SoxA is a subunit of the L-cysteine S-thiosulfotransferase of Chlorobaculum tepidum. The site considered here combines helices, loops and a short stretch of strand, with many charged side chains alongside aromatic residues and prolines.

The target sequence is: EVNYQALVDADVKAFQGFFRKEFPDVKLEDFGNGVYALDEDARKQWKEMEEFPPYELDVEAGKALFNKPFANGKSLASCFPNGGAVRGMYPYFDEKRKEVVTLEMAINECRVANGEKPYAWEKGDIARVSAYIASISRGQKVDVKVKSKAAYDAYMKGKKFFYAKRGQLNMSCSGCHMEYAGRHLRAEIISPALGHTTHFPVFRSKWGEIGTLHRRYAGCSNNIGAKPFAPQSEEYRDLEFFQTVMSNGLKYNGPASRK

The binder is an antibody Fv, and it starts as: VH: QLQLQESGPGLVKPSETLSLTCTVSGGSISDAWYYWGWIRQPPGKGLEWIGRIYYEGFTRYNPSLKSRVTISVDTSKNQFSLKLSSVTAADTAVYYCARTPFTSDGYFDYWGQGTLVTVSS VL: SYVLTQPPSVSVAPGQTARITCGGNDIGSRSVHWYQQPPGQAPVVVVYYDDDRPSGIPERFSGSNSGNTATLTISRVEAGDEAVYYCQVWDSSSKHYVFGGGTKLTVL

Folding the sequences together gives this model.
């Protein structure tokens, strides 16, 4: 009888321990703030920006979309409990379909099940709805379960992806966001991997708009000369699953603004 | 109602390129929920997956065929296509286009009627 | 790559129950889908995600999946059920869809 959750919990302890050793002055809970947890000047600028956050209109639009009636009279609100305060339920492993379900997947699944056209995956209305749900879910605990062999296999695929080197630069997620976390790359500071998924969707100044985690994954792939996978592919959903498990015990804090 | 229809030459000479088009009607190929794929069946034999495409251009191919396969999409025509290079008699098959939900563990919920392609000199 | 094994044929009398097996290492941890292919026609899905049925498929078609064997069960078999039946999974290690070799159902 294999206790998959215990194996995963040991990995979480080691992963978070690495960051606590590398950044001993950063509270564990603050890793959800990325670079703003590491750099005082960036944090001051961020706090000023949060007085009038660039994603504020996206949250308002997301609320409208969440409550907008479908042709059949239902809405996204019909699919989600707790008035949509459900960010802490995602991602999860669906034991029937034997696959990871992300928040974005659940949003489009609701739409398709009700005869509506799905949103595009990386930006636009999916990110606005996701931003609304995240905004009303702030402070929910990250507590992703891995209890079956099938869930553990998905977790291990995400782990393997995270550490695998790829692209023209022969670089991995772990190379940048663990080994080089906190270092400067030109004008930017490389964010630690711990807490990456807690604050999405993000409004990035470089994008000029709100976007999803998987849009960021594709962008990072391009930066190292690797071909991106499709949005919401098995690879990216398993990667999100692994990364979010590594953040168990932190709190969801999206949406956020980033450079 | 969604329909998929294969079209293209039924006879291809060895070493040439097999080229097929799937026309989608009753639905949009520009749909985030679906992948669009090709499956083939040699006469009297079983089914073999060739590859799939997401409408924004992301592809995935059967490793055994990857070096010879190109799948592409033309959203303005609501079509996607298959090119299989350097064909031999072993590539003689009925070729089906099909749709599957975007999930990797999905099933092929709509199939075209199939088109026989014979590779012969 | 992952291998799915099906018997090449199954014969059953009308009104009886046909059971078509799909063998694979730890197939019970995978989602299994089943297709019916009548002679000269494209395949049609009859069971998906182990035991769900599409709209329009009679309830006498059912599926199960555990351990190393998935099974398509057709109760009260009719002559119109004569077809080749394929099982299918996704192989995450080689990143492609795998079909079984097919089972020809004959109704005698």
């Amino acid at each position: 009888e294999v206790n998959y959750q215990a194996l995963v919990d040991a990995d979480v302890k080691a992963f978070q321990g690495f960051f606590r050793k590398e950044f001993p002055d950063v509270k564990l809970e603050d890793f959800g703030n990325g670079v703003y947890a590491l750099d005082e000047d960036a944090r001051k600028q961020w706090k000023e920006m949060e007085e009038f956050p660039p994603y504020e209109l996206d949250v308002e639009a997301g609320k409208a979309l969440f409550n907008k009636p479908f042709a059949n009279g239902k809405s996204l609100a019909s699919c989600f409990p707790n008035g949509g305060a459900v960010r802490g339920m995602y991602p999860y492993f669906d034991e029937k379909r034997k696959e990871v379900v992300t928040l974005e997947m659940a949003i489009n699944e609701c739409r398709v099940a009700n005869g509506e056209k799905p949103y595009a995956w990386e930006k636009g209305d999916i990110a606005r709805v996701s931003a609304y749900i995240a905004s009303i879910s702030r402070g929910q605990k990250v507590d992703v379960k891995v209890k079956s062999k099938a869930a553990y296999d998905a977790y291990m695929k995400g782990k393997k992806f995270f550490y695998a080197k790829r692209g023209q630069l022969n670089m991995s997620c772990s190379g940048c966001h663990m080994e080089y976390a906190g270092r400067h790359l030109r004008a930017e500071i490389i964010s630690p991997a711990l807490g990456h998924t807690t604050h999405f969707p993000v409004f990035r100044s470089k994008w000029g708009e709100i976007g999803t985690l998987h849009r960021r994954y594709a962008g990072c792939s391009n930066n190292i000369g690797a071909k991106p996978f499709a949005p919401q592919s098995e690879e990216y959903r398993d990667l999100e699953f692994f990364q979010t498990v590594m953040s168990n015990g932190l709190k969801y804090n999206g949406p956020a603004s980033r450079k | 109602q969604l329909q998929l229809q294969e079209s293209g030459p039924g006879l291809v000479k060895p070493s040439e390129t097999l080229s097929l088009t799937c026309t989608v009607s009753g639905g949009s190929i520009s749909d985030a929920w679906y992948y669009w794929g090709w499956i083939r069946q040699p006469p009297g034999k079983g089914l073999e997956w060739i590859g799939r495409i997401y409408y924004e251009g992301f592809t995935r191919y059967n490793p055994s065929l990857k070096s010879r396969v190109t799948i592409s999409v033309d959203t303005s025509k609501n079509q996607f296509s298959l090119k299989l290079s350097s064909v031999t008699a072993a590539d003689t098959a009925v070729y089906y286009c099909a749709r599957t939900p975007f999930t990797s563990d999905g099933y092929f919920d709509y199939w075209g009627q199939g088109t026989l392609v014979t590779v012969s000199s | 790559s992952y291998v799915l094994t099906q018997p090449p044929s199954v014969s059953v009398a009308p009104g009886q129950t046909a059971r078509i097996t799909c063998g694979g290492n730890d197939i019970g941890s995978r989602s299994v889908h089943w297709y019916q292919q009548p002679p000269g026609q494209a395949p049609v899905v009859v069971v998906y995600y182990d035991d769900d049925r599409p709209s329009g498929i009679p309830e006498r078609f059912s599926g199960s999946n555990s351990g190393n064997t998935a099974t398509l069960t057709i109760s009260r078999v009719e002559a119109g059920d004569e077809a080749v039946y394929y099982c299918q999974v996704w192989d995450s290690s080689s990143k492609h869809y795998v079909f079984g070799g097919g089972t020809k159902l004959t109704v005698l």

Numbering runs sequentially along each chain and follows no antibody scheme. Binder residues are marked VH or VL, and all others belong to SoxA. Every structure and binding effect here is computed, not measured. Each variant is compared with the working design, the best one up to that point.

Q: VH Arg60, in CDR-H2, forms a salt bridge with Glu235. Would a variant with phenylalanine in place of VH Arg60 bind less well than the starting design?

A: Yes, it is predicted to bind far less well. No reliable pose emerges, so contacts cannot explain the drop. One possibility is that a rigid, nonpolar ring fits poorly beside an acidic side chain.

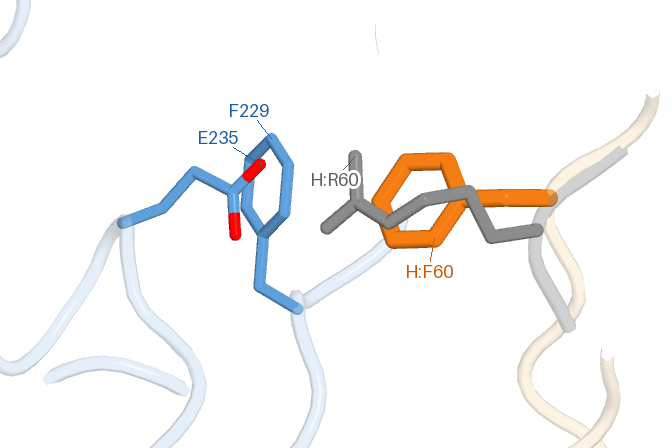
Phenylalanine in place of VH Arg60 near Phe229 and Glu235, with the old side chain gray, the new one orange and target residues blue. In every panel, a dashed line is a polar contact in that particular model; the text follows the consensus of the predictions, so the two can differ.

Q: VL Asp51, in CDR-L2, pairs its charge with Lys96. Is a variant with asparagine in place of VL Asp51 worth synthesizing for tighter binding?

A: No, its predicted binding is far worse, and its placement on SoxA is uncertain. Asparagine has nearly the shape of aspartate but no charge, which suggests that attraction to the lysine matters.

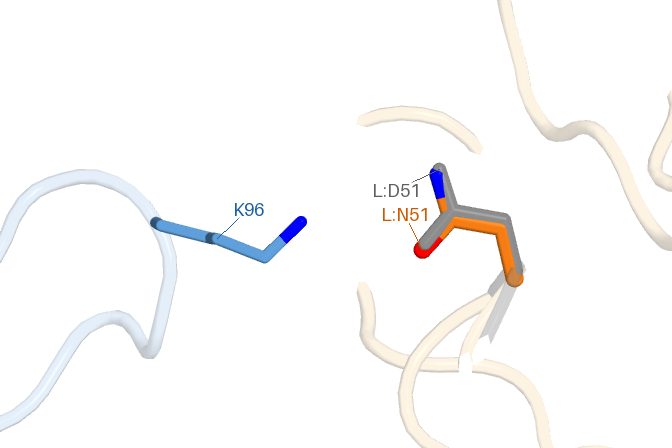
Asparagine in place of VL Asp51, shown with Lys96 and the previous binder overlaid on the new pose.

Q: VH Ser104, in CDR-H3, rests against Glu234. Suppose there were tyrosine in place of VH Ser104. Would the antibody become a poorer binder?

A: Yes, a much poorer one by prediction. The modelled complex is too uncertain to interpret, but a large ring may not fit where the small serine sits.

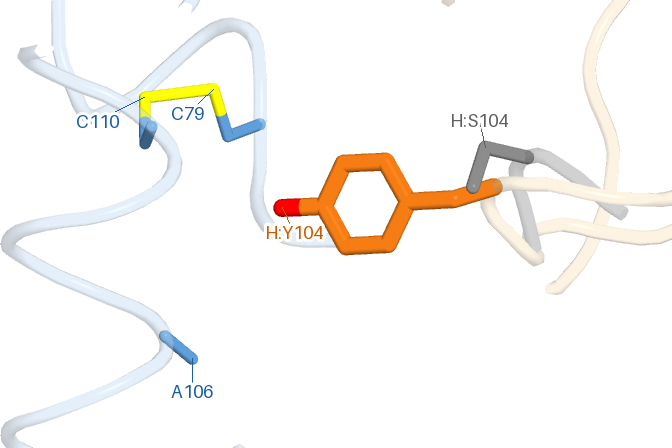
Tyrosine in place of VH Ser104, shown with Cys79, Ala106 and Cys110 and the previous binder overlaid on the new pose.

Q: VH Phe58, in CDR-H2, lies against the loop residues Phe229, Ala230 and Pro231. Would tryptophan in place of VH Phe58 weaken binding?

A: Yes, a large loss is predicted, with no dependable pose. Both residues are aromatic and chemically suited to this nonpolar patch, so the likelier trouble is tryptophan's greater size and different shape.

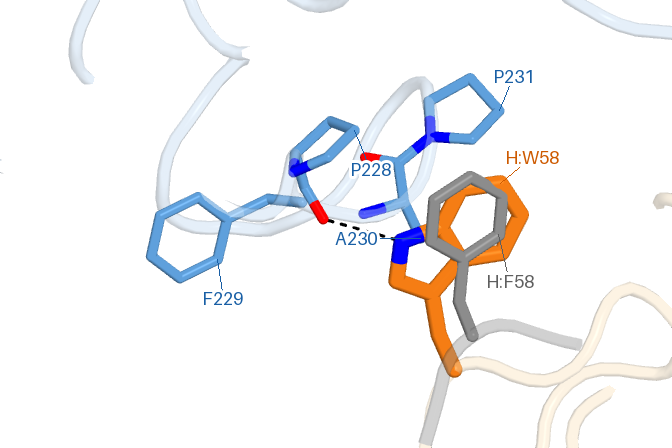
Tryptophan in place of VH Phe58, with Pro228, Phe229, Ala230 and Pro231.

Q: VH Phe102, in CDR-H3, contacts Trp121 and Gln232. If tighter binding is the goal, is leucine in place of VH Phe102 worth making?

A: Likely yes, since predicted binding improves. Leucine touches the same residues, so the contacts alone do not explain the gain, though its branched, nonpolar side chain may settle more easily against the tryptophan. VH Leu102 joins the working design.

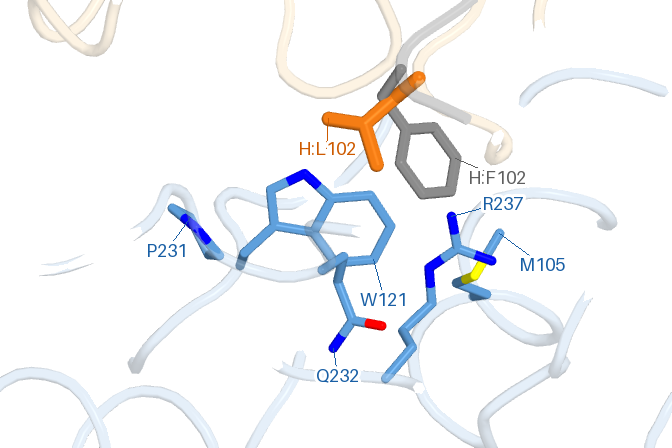
Leucine in place of VH Phe102, with Met105, Trp121, Pro231, Gln232 and Arg237.

Q: VL Tyr49, in CDR-L2, leans on Arg97 and hydrogen bonds to Lys96 through its own backbone. Suppose there were glycine in place of VL Tyr49. Would binding suffer?

A: No, it is predicted to stay about the same. Glycine keeps the backbone bond and gives up the Arg97 contact, suggesting that the ring is dispensable. Elsewhere, VH Leu102 trades Gln232 for Met105, and VH Thr103 trades Glu99 for Arg97. VL Asp26 loses its salt bridge with Lys149, while VH Asp105 comes close to the similarly charged Glu234. The working design keeps its tyrosine.

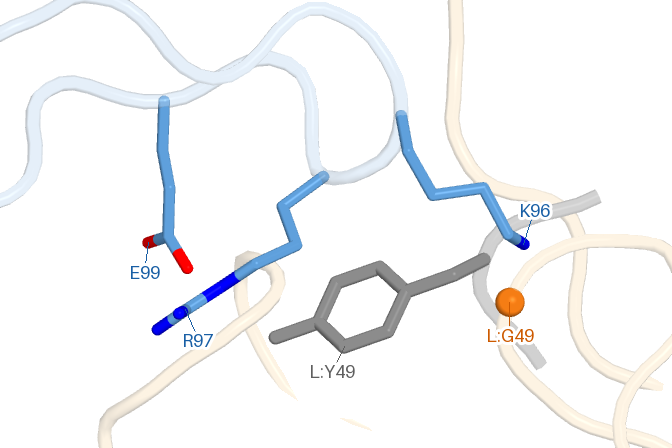
Glycine in place of VL Tyr49, with Lys96, Arg97 and Glu99.

Q: VH Leu102 sits against Trp121 and Gln232. Would a variant with glutamine in place of VH Leu102 bind less well than the working design?

A: Probably, though the prediction leaves some doubt. Glutamine touches and hydrogen bonds to Trp121 but loses Gln232. Among other shifts, VH Tyr54 leaves Pro231, VH Ser104 bonds to the backbone of Arg97, and VH Asp105 approaches Glu234. The new bonding may not repay the cost of stripping water from a polar amide. Leucine stays.

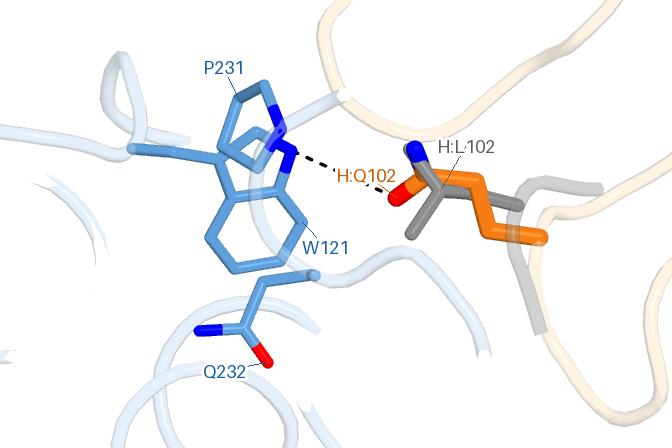
Glutamine in place of VH Leu102, with Trp121, Pro231 and Gln232.

Q: VH Ala32, in CDR-H1, nestles against Pro118 and Trp121, and its backbone hydrogen bonds to that tryptophan. Is valine in place of VH Ala32 worth synthesizing for a tighter binder?

A: No, it is expected to bind worse. Valine keeps those contacts and adds Ala120, and new polar interactions appear elsewhere, including a salt bridge from VH Asp105 to Arg237. However, VH Phe58 loses Pro231 and VH Thr103 loses Glu99. The extra bulk may nudge other loops out of their preferred fit, and alanine is retained.

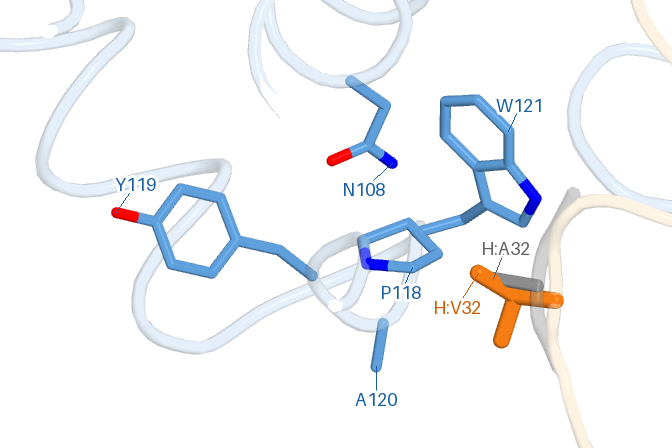
Valine in place of VH Ala32, with Asn108, Pro118, Tyr119, Ala120 and Trp121.

Q: Suppose there were tyrosine in place of VH Leu102, the CDR-H3 residue touching Trp121 and Gln232. Would this make a poorer binder?

A: No, a better one, according to the prediction. Tyrosine keeps those contacts and adds a hydrogen bond to the backbone of Pro231, although VH Tyr54 loses touch with that proline. It plausibly succeeds by offering both a nonpolar face for the tryptophan and a hydroxyl that reaches the backbone. VH Tyr102 is carried forward.

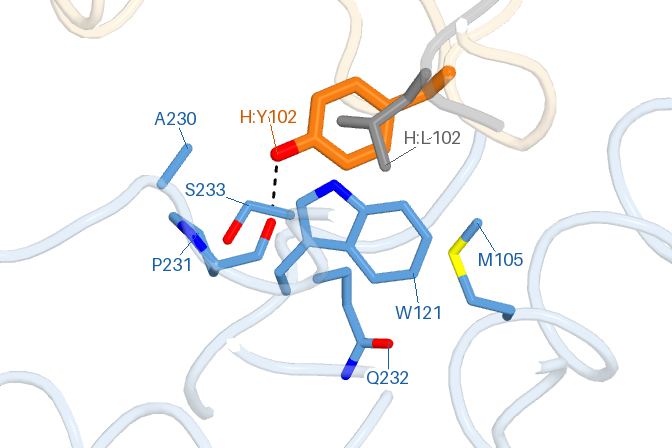
Tyrosine in place of VH Leu102, with Met105, Trp121 and the loop from Ala230 to Ser233.

Q: VL Ser31, in CDR-L1, hydrogen bonds to the backbone of Arg97. Would the antibody bind less well with glutamate in place of VL Ser31?

A: Yes, far less well in the calculation, which finds no convincing pose. An acid might seem a natural partner for Lys96, Arg97 and Lys98, but serine engages the backbone here. Glutamate is longer and cannot donate a hydrogen bond when charged, and either difference could be responsible.

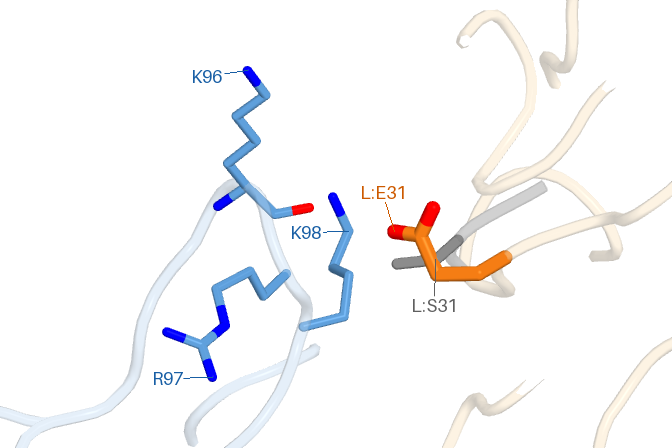
Glutamate in place of VL Ser31, with Lys96, Arg97 and Lys98.

Q: VH Trp33, in CDR-H1, spans the helix residues Asn108, Glu109 and Val112 and the loop residues Pro118 and Trp121. Is leucine in place of VH Trp33 worth making to gain affinity?

A: No, predicted binding is far worse, and the antibody cannot be placed reliably. Leucine is also hydrophobic, but it is probably too small to cover the surface that the broad, flat indole ring does.

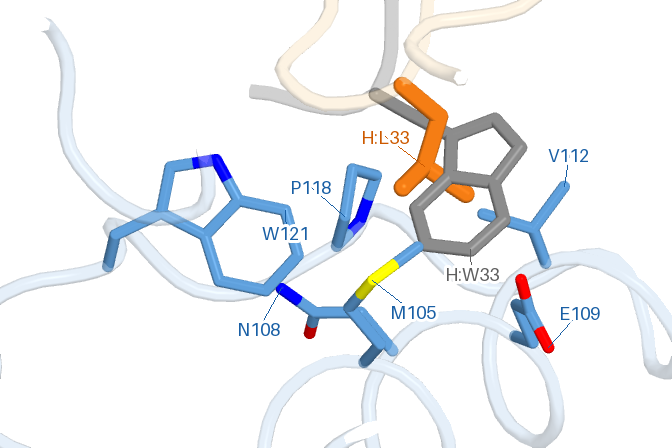
Leucine in place of VH Trp33, with Met105, Asn108, Glu109, Val112, Pro118 and Trp121.

Q: VH Asp105, in CDR-H3, only grazes Glu99. Suppose there were asparagine in place of VH Asp105. Would the binder be poorer for it?

A: No, it is predicted to be better. Asparagine hydrogen bonds to the backbone of Arg97 and Lys98. The substitution supplies a donor and removes a negative charge near Glu99 and Glu234, so reduced repulsion may also contribute. VH Asn105 enters the working design.

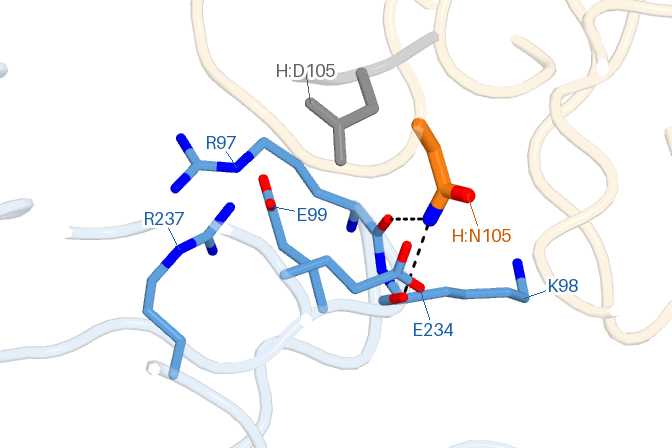
Asparagine in place of VH Asp105, with Arg97, Lys98, Glu99, Glu234 and Arg237.

Q: VH Phe58 still covers Phe229, Ala230 and Pro231. Would a variant with valine in place of VH Phe58 bind less well?

A: Yes, the predicted loss is large. Valine reaches only Ala230. VH Tyr54 gains contact with Trp121 and VH Tyr102 settles against Pro231, while the salt bridge from VL Asp26 to Lys149 disappears. Together with the tryptophan result, this suggests that the patch needs a side chain close to phenylalanine in size and shape.

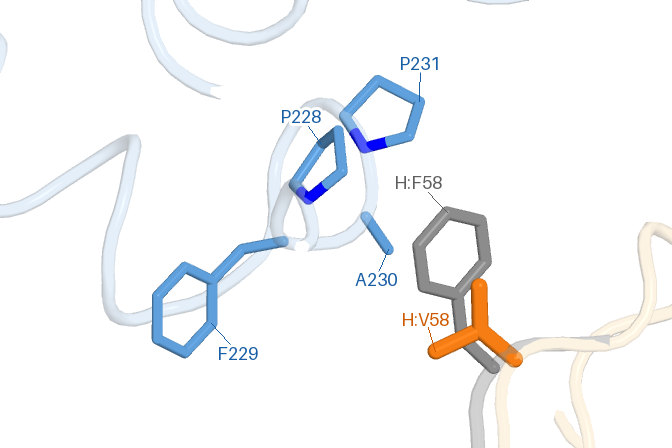
Valine in place of VH Phe58, with Pro228, Phe229, Ala230 and Pro231.

Q: VH Arg60 retains its salt bridge with Glu235. Is glutamine in place of VH Arg60 worth synthesizing for tighter binding?

A: Likely yes, though the predicted gain is slight. Glutamine merely brushes Glu235, but VH Ser104 gains a hydrogen bond to Glu234 and VL Ser31 to the backbone of Lys96. VH Phe58 exchanges Pro231 for Ser233, and VH Asn105 loses its bonds to the target backbone. The salt bridge appears dispensable, so phenylalanine's poor showing here more likely reflects its ring than the missing charge, although the surrounding design has changed too. VH Gln60 is kept.

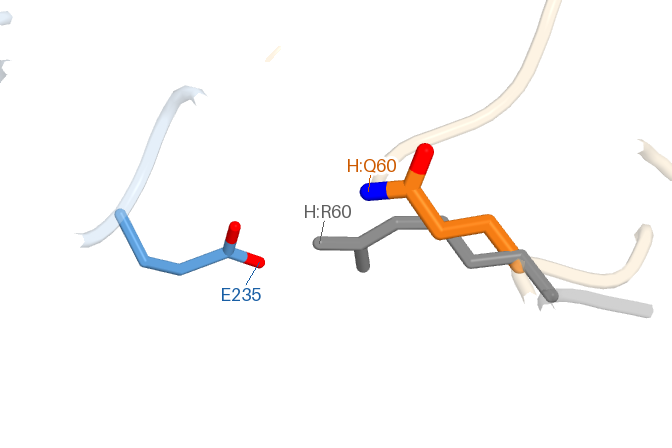
Glutamine in place of VH Arg60, with Glu235.

The best design overall carries glutamine in place of VH Arg60, tyrosine in place of VH Phe102 and asparagine in place of VH Asp105, with VL unchanged. It is predicted to bind far better than the start, and its interface is modelled with confidence.

Its sequence is: VH: QLQLQESGPGLVKPSETLSLTCTVSGGSISDAWYYWGWIRQPPGKGLEWIGRIYYEGFTQYNPSLKSRVTISVDTSKNQFSLKLSSVTAADTAVYYCARTPYTSNGYFDYWGQGTLVTVSS VL: SYVLTQPPSVSVAPGQTARITCGGNDIGSRSVHWYQQPPGQAPVVVVYYDDDRPSGIPERFSGSNSGNTATLTISRVEAGDEAVYYCQVWDSSSKHYVFGGGTKLTVL

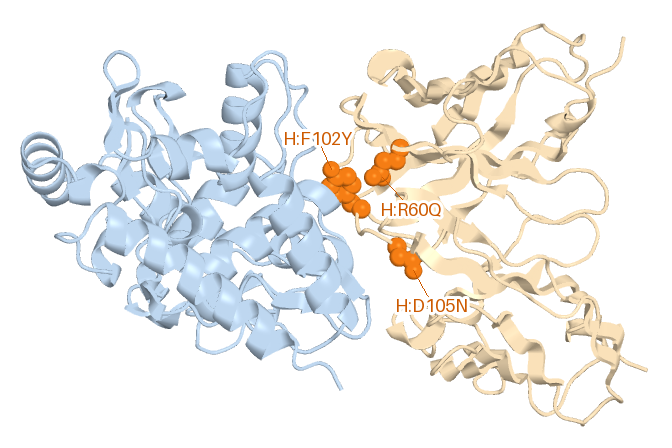
The whole final complex, with SoxA pale blue, the antibody pale orange and side chains that differ from the start as orange spheres.

The predictions favor closely fitted nonpolar contacts from VH. That means a small VH Ala32 against Pro118 and Trp121, a broad VH Trp33 bridging helix and loop, and VH Phe58 on Phe229 and Ala230. At VH position 102, tyrosine does best among the residues tried, combining packing against Trp121 with a bond to the backbone of Pro231.

Around these, the predictions favor an acid at VL position 51, which joins VL Asp52 in pairing with Lys96, and small hydrogen bonding residues at VL position 31 and VH position 104. Neutral amides suit VH positions 60 and 105, near the target's glutamates. VL Trp90, VL Ser92 and VL Lys95 also engage Glu234, though no variant tests them.

The changes to avoid, by prediction, are added bulk at VH positions 32 and 104, phenylalanine at VH position 60, and glutamate at VL position 31. The same goes for shrinking VH Trp33, resizing VH Phe58 in either direction and neutralizing VL Asp51.